# Refining a minibinder against a Neisseriales repressor

The starting design is a 73-residue minibinder with a helix and a four-stranded sheet, set against a repressor from Neisseriales, or possibly one domain of it. All structures here are computed, and every verdict on binding is inferred from them without measurement.

Target sequence: MRTDQPLSTEQSPPAVEPTDEGPCPCVDTLGNPVNLQDFVFIPRYNLKASAGHGRCANGEKPIFSMAFRRYWIDNFLRIDPHDLSVISVKGDSMEGVLNDRDVILINHADNAPKDGLYVLRIDGDLVVKRLQRKPGGKIGIISANEAYVPYDIDLNDLPNDFAIVGRVVWFGRQL

Starting binder: MTLKELAEEVLAKKGIEDYELFEFEFDEDLEDEDERQLAVVLIPDDPDRFFNVEINKKNKEVSVIEFNPRLLQ

In silico complex, binder last:
């Protein structure tokens, strides 16, 4: 439950949206004007999300918008688009599930410690990990790549610079 | 190369012939914006599978991202 962070959902920067002004309007395959209301544009960031570089996450300018059909957002994901952002995966700790240069769609409103795949900030680094709730107020931090040893964090005694940034709710594969 | 040509090239390699392509135009006069071109490709027979196709007009880098729920399984 994210009861103490209502402001974090409104801190997501707005996506850059297309224009229908000028000589080259947005068009479909048949050359008809696109109804922009049928699409949602979500900010994509080219963040340095590695073990040593997570401090660069705040204040970064989005590099592109990614387009999603509004119907899909509203009926499949059912997440307020203002809570969503896209970042690139960097590194190999989630190999087997996510590859280097995949993109992930993050729901920032879902940042409580629960089972699932999450973006975390740990010691200034943004990382993607699987979380697993454990007895005694602990949460397991698990990489898909078995070369990385799992460890626990005590929810009653959090380390310095630990945060759950948001839940990974979808991914895109770079071709 | 155009967005349509890039999308068609990728889809042909994947054997996809029935699709809808939507191209979006962004304001190129924004002070801090890279010039960009973006299209989304929808697959009518598979509504959970779609592509974002991007070209950065300044450096000519291309990006094709496939969203497909079966890639997680």
């Amino acid at each position: 439950m994210r009861t103490d962070q209502p402001l974090s959902t409104e801190q997501s920067p707005p996506a850059v949206e297309p224009t229908d002004e000028g000589p080259c309007p947005c068009v479909d395959t048949l050359g008809n004007p696109v109804n922009l209301q049928d699409f949602v544009f979500i900010p994509r960031y080219n963040l340095k999300a590695s073990a040593g570089h997570g401090r660069c996450a705040n204040g970064e300018k989005p590099i592109f918008s990614m387009a999603f059909r509004r119907y899909w957002i509203d009926n499949f994901l059912r997440i307020d688009p203002h809570d969503l952002s896209v970042i690139s995966v960097k590194g190999d700790s989630m190999e087997g599930v996510l590859n280097d240069r995949d993109v992930i769609l993050i729901n920032h409103a879902d940042n409580a410690p629960k089972d699932g795949l999450y973006v975390l900030r740990i010691d200034g680094d943004l990382v993607v990990k699987r979380l697993q709730r454990k007895p005694g107020g602990k949460i397991g931090i698990i990489s898909a790549n078995e070369a990385y040893v799992p460890y626990d964090i005590d929810l009653n005694d959090l380390p310095n610079d630990f945060a759950i940034v948001g839940r990974v709710v979808w991914f895109g594969r770079q071709l | 190369m155009t967005l349509k040509e890039l999308a068609e090239e990728v889809l042909a390699k994947k054997g996809i012939e029935d699709y809808e392509l939507f191209e979006f135009e962004f304001d190129e006069d924004l002070e801090d914006e890279d010039e960009r071109q973006l299209a989304v490709v929808l697959i009518p027979d598979d509504p959970d599978r779609f592509f974002n196709v991007e070209i950065n007009k300044k450096n000519k880098e291309v990006s094709v991202i496939e969203f497909n729920p079966r890639l997680l399984q």

The binder's first strand makes backbone hydrogen bonds with target V27 and T29, and its fourth pairs with target R173 and L175. Between them, the sheet covers a largely hydrophobic target surface that includes F39, F41, M66 and F68. The binder's tail reaches target W170 and F171.

Each round makes substitutions in the template, the best design so far, and is compared with it.

## Round 1: F26H

F26H ranks lower than the template. In a binder loop, F26 lies against target V16, E17 and P18, whereas histidine finds no steady partner. The first strand also loses backbone bonds to target V27 and T29, suggesting that the nonpolar ring helps hold this edge down.

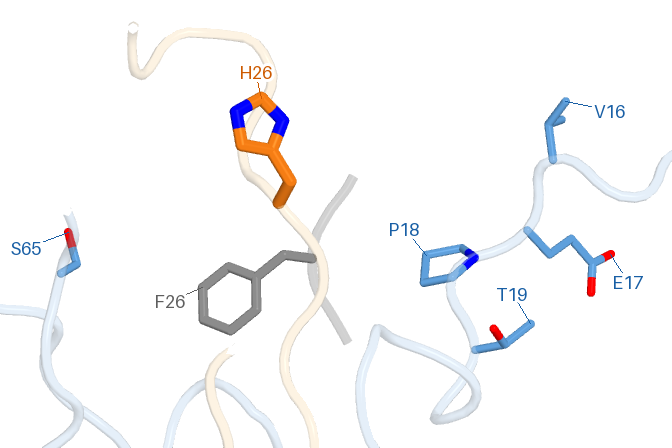
F26H near target V16, E17 and P18, with the old side chain gray, the new one orange and target residues blue. Each close-up shows one of several predicted models, with close polar atoms joined by dashes; some don't hold up in repeat predictions, and the text doesn't count them.

## Round 2: F26E

Glutamate at the same position, F26E, is predicted to diminish binding. It leaves the phenylalanine's partners and only grazes target F64 and S65, while backbone bonds to target T19 and V27 disappear. Both polar replacements seem to give up useful packing, so F26 stays.

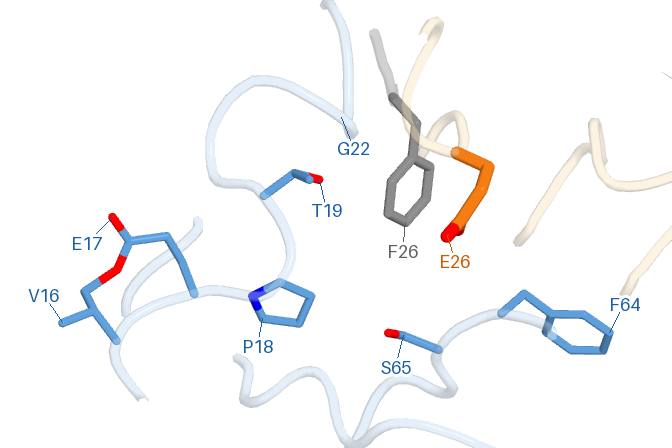
F26E with target V16 to T19, F64 and S65.

## Round 3: F50Y and S63E

With F50Y and S63E, predicted affinity increases, and the pair becomes part of the template. On the third strand, F50 touches target F68 and W72; tyrosine instead rests on target R69 and hydrogen-bonds to its backbone. On the fourth, glutamate keeps serine's hydrogen bond to target Q174 and adds a salt bridge with target R44.

Both gain plausible polar partners, but the pose also shifts, and neither can be credited alone.

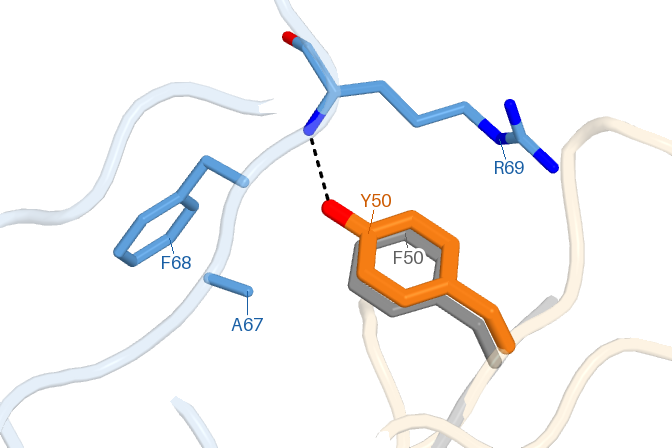
F50Y beside target A67, F68 and R69, with the old binder laid onto the new pose.

## Round 4: D29L and E63H

Combining D29L with E63H ranks far lower, and the template stands. No reliable pose emerges, so the new contacts cannot be read. Binder loop residue D29 has no steady target partner, which makes the loss of E63's charge opposite target R44 the likelier cause, though unproven.

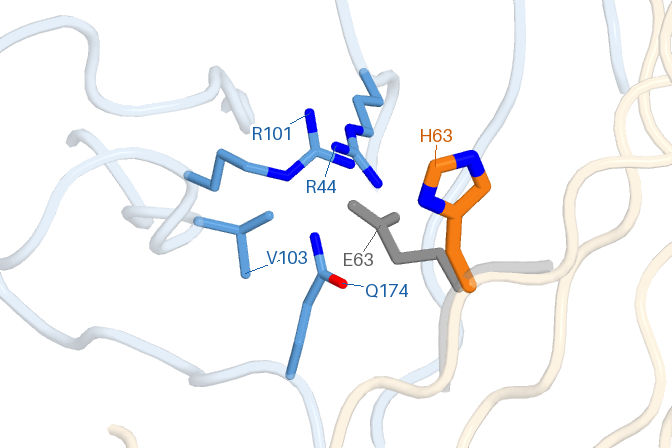
E63H laid onto the earlier pose, near target R44, V103 and Q174.

## Round 5: E63A and L72S

E63A with L72S is expected to hurt greatly and is dropped. Alanine still touches target Q174 but can form neither the hydrogen bond nor the salt bridge. In the template's tail, L72 nestles against target V168 through F171 and pairs its backbone with target V169. Small, polar serine loses all of this, and neighboring tail contacts go too. Either substitution could be costly.

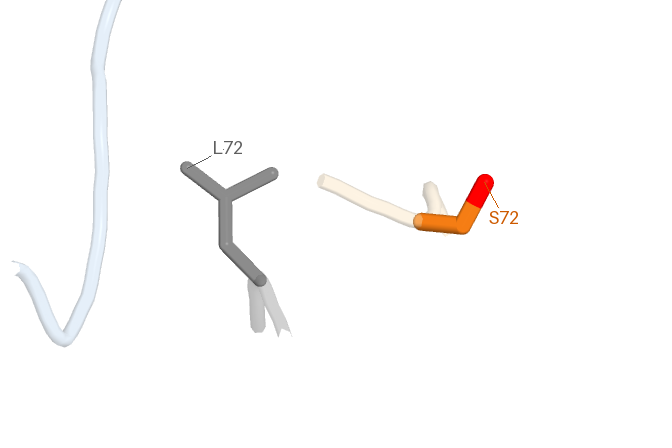
L72S with the old binder laid onto the new pose and no target residue close enough to draw.

## Round 6: D27M, E28F and L72A

The combination of D27M, E28F and L72A ranks lower and is set aside. In the binder's loop, methionine gives up D27's faint touch on target T19, while phenylalanine reaches target F41 and S65 from a previously idle position. Alanine at 72 stays on the hydrophobic patch but loses target F171 and the backbone bond to target V169. Shortening the leucine may outweigh the loop's gains.

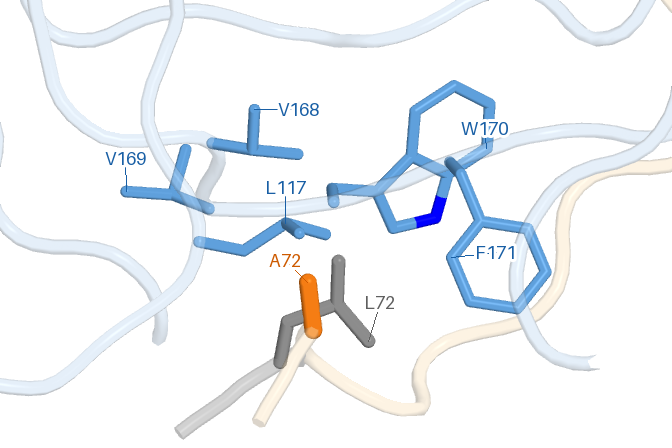
L72A against target L117 and V168 to F171.

## Round 7: F24M and E63I

Predicted affinity decreases sharply with F24M and E63I, so neither is kept. On the first strand, F24 spans target P18, L36, F39 and F41; methionine retains only F41. Isoleucine at 63 touches target Q174 but offers no polar bonds. The pose shifts, plausibly because a broad aromatic contact and a salt bridge vanish together.

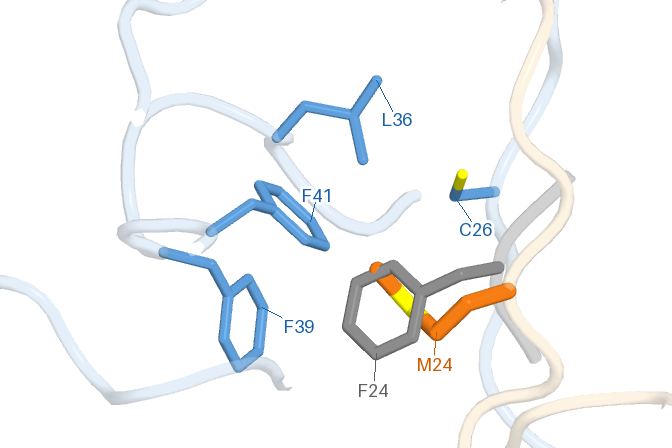
F24M near target L36, F39 and F41, with the old binder laid onto the new pose.

## Round 8: I16W and L72M

I16W with L72M ranks about level with the template, which remains in place. Tryptophan only brushes target L175, where binder loop residue I16 sits snugly. Methionine reproduces L72's packing and its backbone bond to target V169. Set beside serine and alanine, this suggests that position 72 needs a sizeable nonpolar side chain.

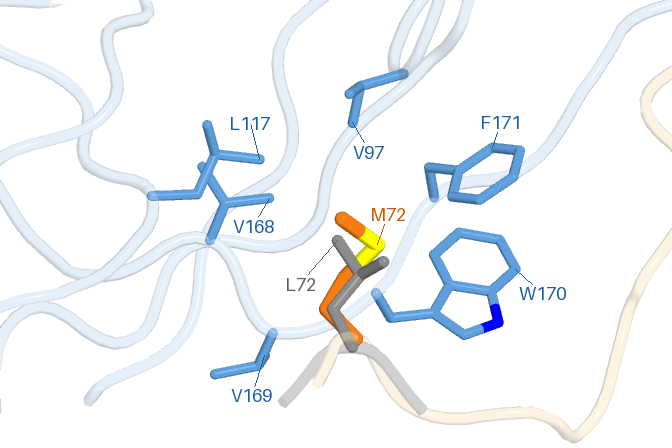
L72M among target V97, L117 and V168 to F171.

## Round 9: D29V and E63R

D29V plus E63R is predicted to diminish binding severely and is discarded. Again a noncontacting aspartate turns hydrophobic, and the complex cannot be placed with confidence. Arginine at 63 would replace a salt bridge with like charges at target R44, though an effect of valine on the binder's loop cannot be excluded.

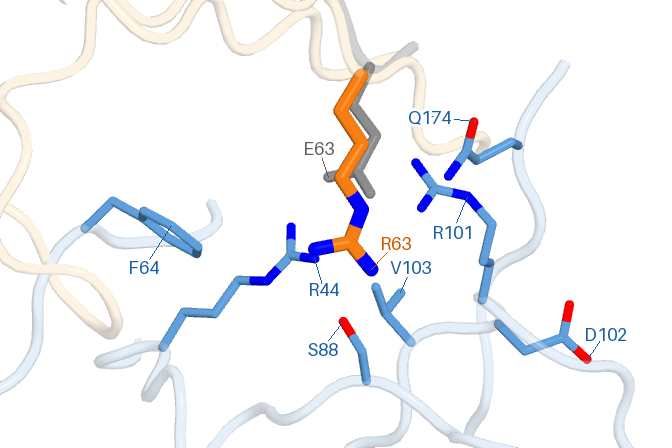
E63R laid onto the earlier pose, near target R44, R101 and Q174.

## Round 10: V40I and P69W

Together, V40I and P69W rank lower and are not retained. On the second strand, isoleucine meets target F39 just as valine does. In the tail, tryptophan gains packing against target W72 and F76 but loses P69's backbone bond to W72, and binder L71 leaves target L77. Proline's rigidity may serve the tail better than added bulk.

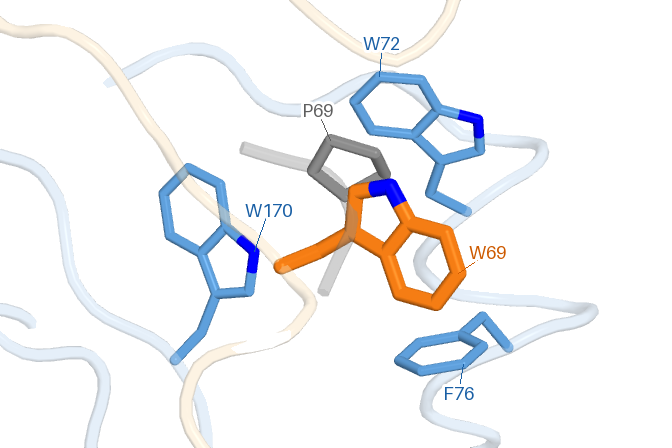
P69W beside target W72, F76 and W170.

## Round 11: E66Q

E66Q is expected to hurt substantially, so glutamate stays. On the fourth strand, E66 only skims target R173 and L175, and glutamine actually gains a backbone bond with R173. Elsewhere, binder E63 and I65 lose interactions with target Q174, and binder R36 nears the like-charged target R44. Negative charge may matter here, but the local contacts do not explain the drop.

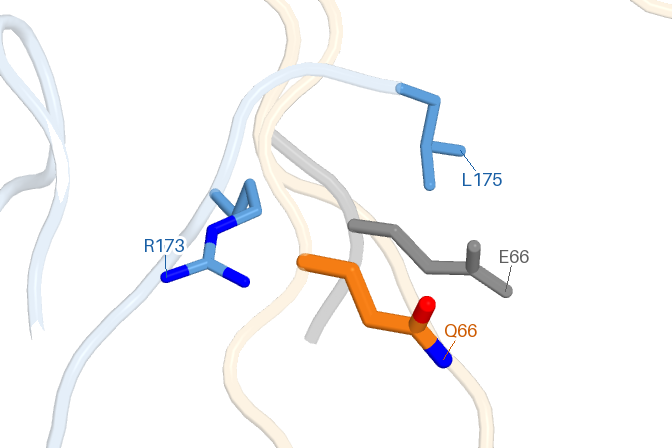
E66Q next to target R173 and L175.

## Round 12: V40K and Q73D

With V40K and Q73D, the design ranks far lower and is abandoned. It yields no dependable pose. Lysine would put a charge where V40 meets the ring of target F39, a probable mismatch. The terminal Q73 bonds to target R167 through its backbone, and aspartate's share of the loss is unknown.

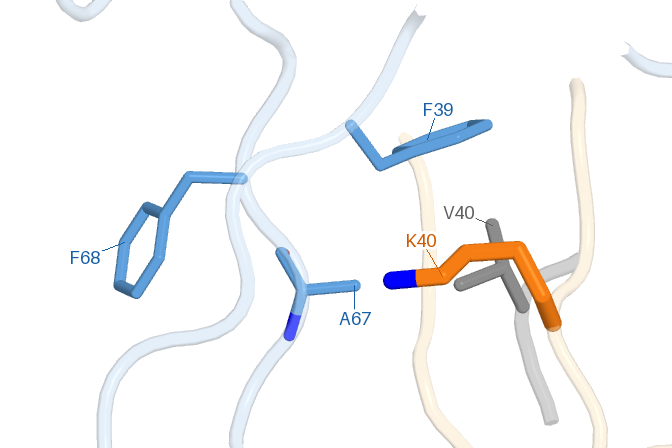
V40K laid onto the earlier pose, near target F39, A67 and F68.

## Round 13: E20T

E20T is predicted to boost binding and joins the template. On the first strand, E20 lies against target D28 and bonds to the backbone of target D28 and T29. Threonine hydrogen-bonds to D28 and also touches target L30, while binder L21 gains contact with target T29. Removing an acid beside an acid probably helps, as may threonine's preference for strands.

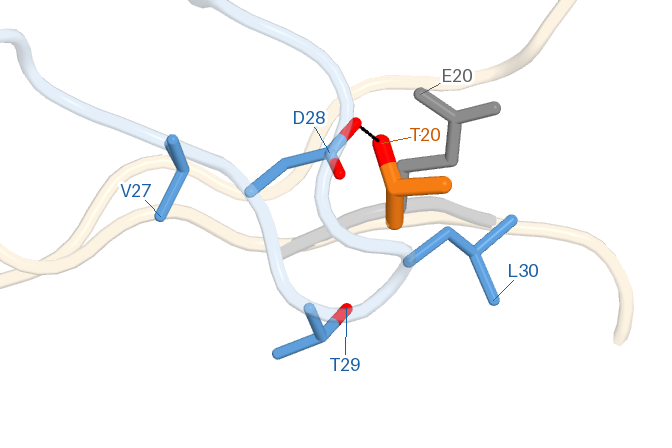
E20T alongside target V27, D28, T29 and L30.

## Round 14: P47Y and Y50Q

Predicted affinity decreases steeply with P47Y and Y50Q, and both are rejected. Binder loop residue P47 rests on target R69 and Y71, with a backbone bond to R69; tyrosine merely grazes target F76. Glutamine at 50 bonds to the backbone of target A67 but forfeits Y50's hold on target F68 and R69. Both positions thus let go of R69, a likely source of the loss.

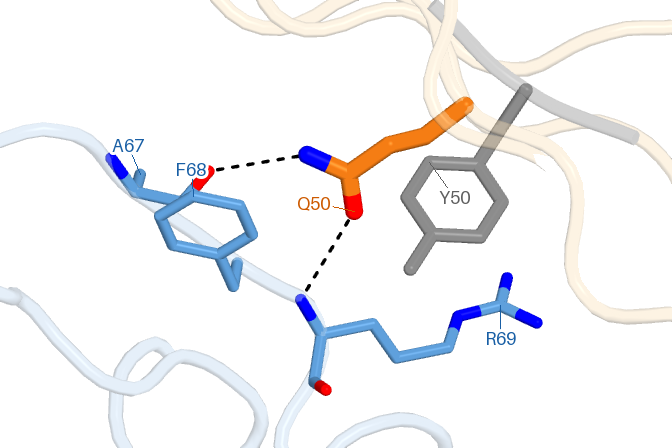
Y50Q near target A67, F68 and R69.

## Round 15: P47I

On its own, P47I ranks far lower, so proline remains. Isoleucine keeps the backbone bond to target R69 and adds one to target Y71, but no longer lies against R69. Distant contacts with target T29, Q174 and L175 also lapse. With tyrosine faring poorly too, proline's ring may set the loop's shape.

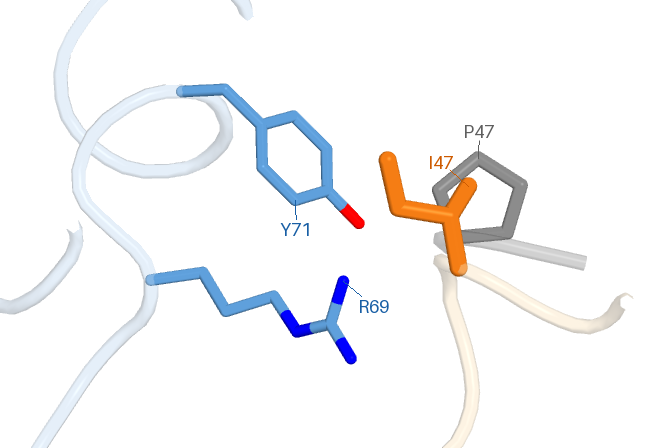
P47I beside target R69 and Y71.

## Round 16: L21T, E33S and I55M

The trio L21T, E33S and I55M is expected to help and becomes the template. On the first strand, threonine preserves L21's backbone bonds to target T29 while shedding its packing there. Position 33, in a loop, and position 55, on the third strand, have no steady target contact before or after. The contacts do not account for the gain, and no single substitution can claim it.

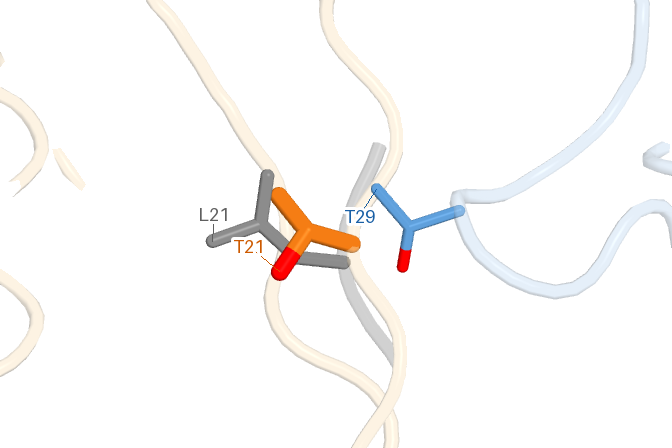
L21T next to target T29.

## What the target wants

The best design carries E20T, L21T, E33S, F50Y, I55M and S63E. It ranks far higher than the start, with a confidently predicted interface.

Final binder: MTLKELAEEVLAKKGIEDYTTFEFEFDEDLEDSDERQLAVVLIPDDPDRYFNVEMNKKNKEVEVIEFNPRLLQ

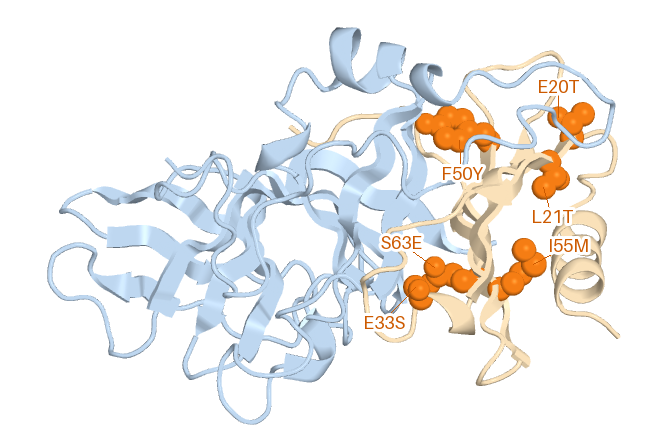
The final complex, with the target pale blue, the binder pale orange and side chains that differ from the start as orange spheres.

The predictions favor a sheet secured at both edges by backbone pairing, binder 21 with target T29 and binder 64 and 66 with target L175 and R173. Between these, they favor aromatic rings at binder 24 and 26, tyrosine at 50 against target F68 and R69, and a nonpolar residue at 40. Leucine or methionine at 72 suits the patch from target V168 to F171.

Charge preferences appear to be local: glutamate at binder 63 opposite target R44, glutamate at 66, and neutral threonine at 20 beside target D28. Every variant lacking the template's E63 ranks far lower, although each carries another substitution.

The models argue against polar replacements for binder F26, lysine at 40, small residues at 72, and replacing the prolines at 47 and 69. Of these, only the F26 and P47 changes are seen in isolation, so the others are less certain.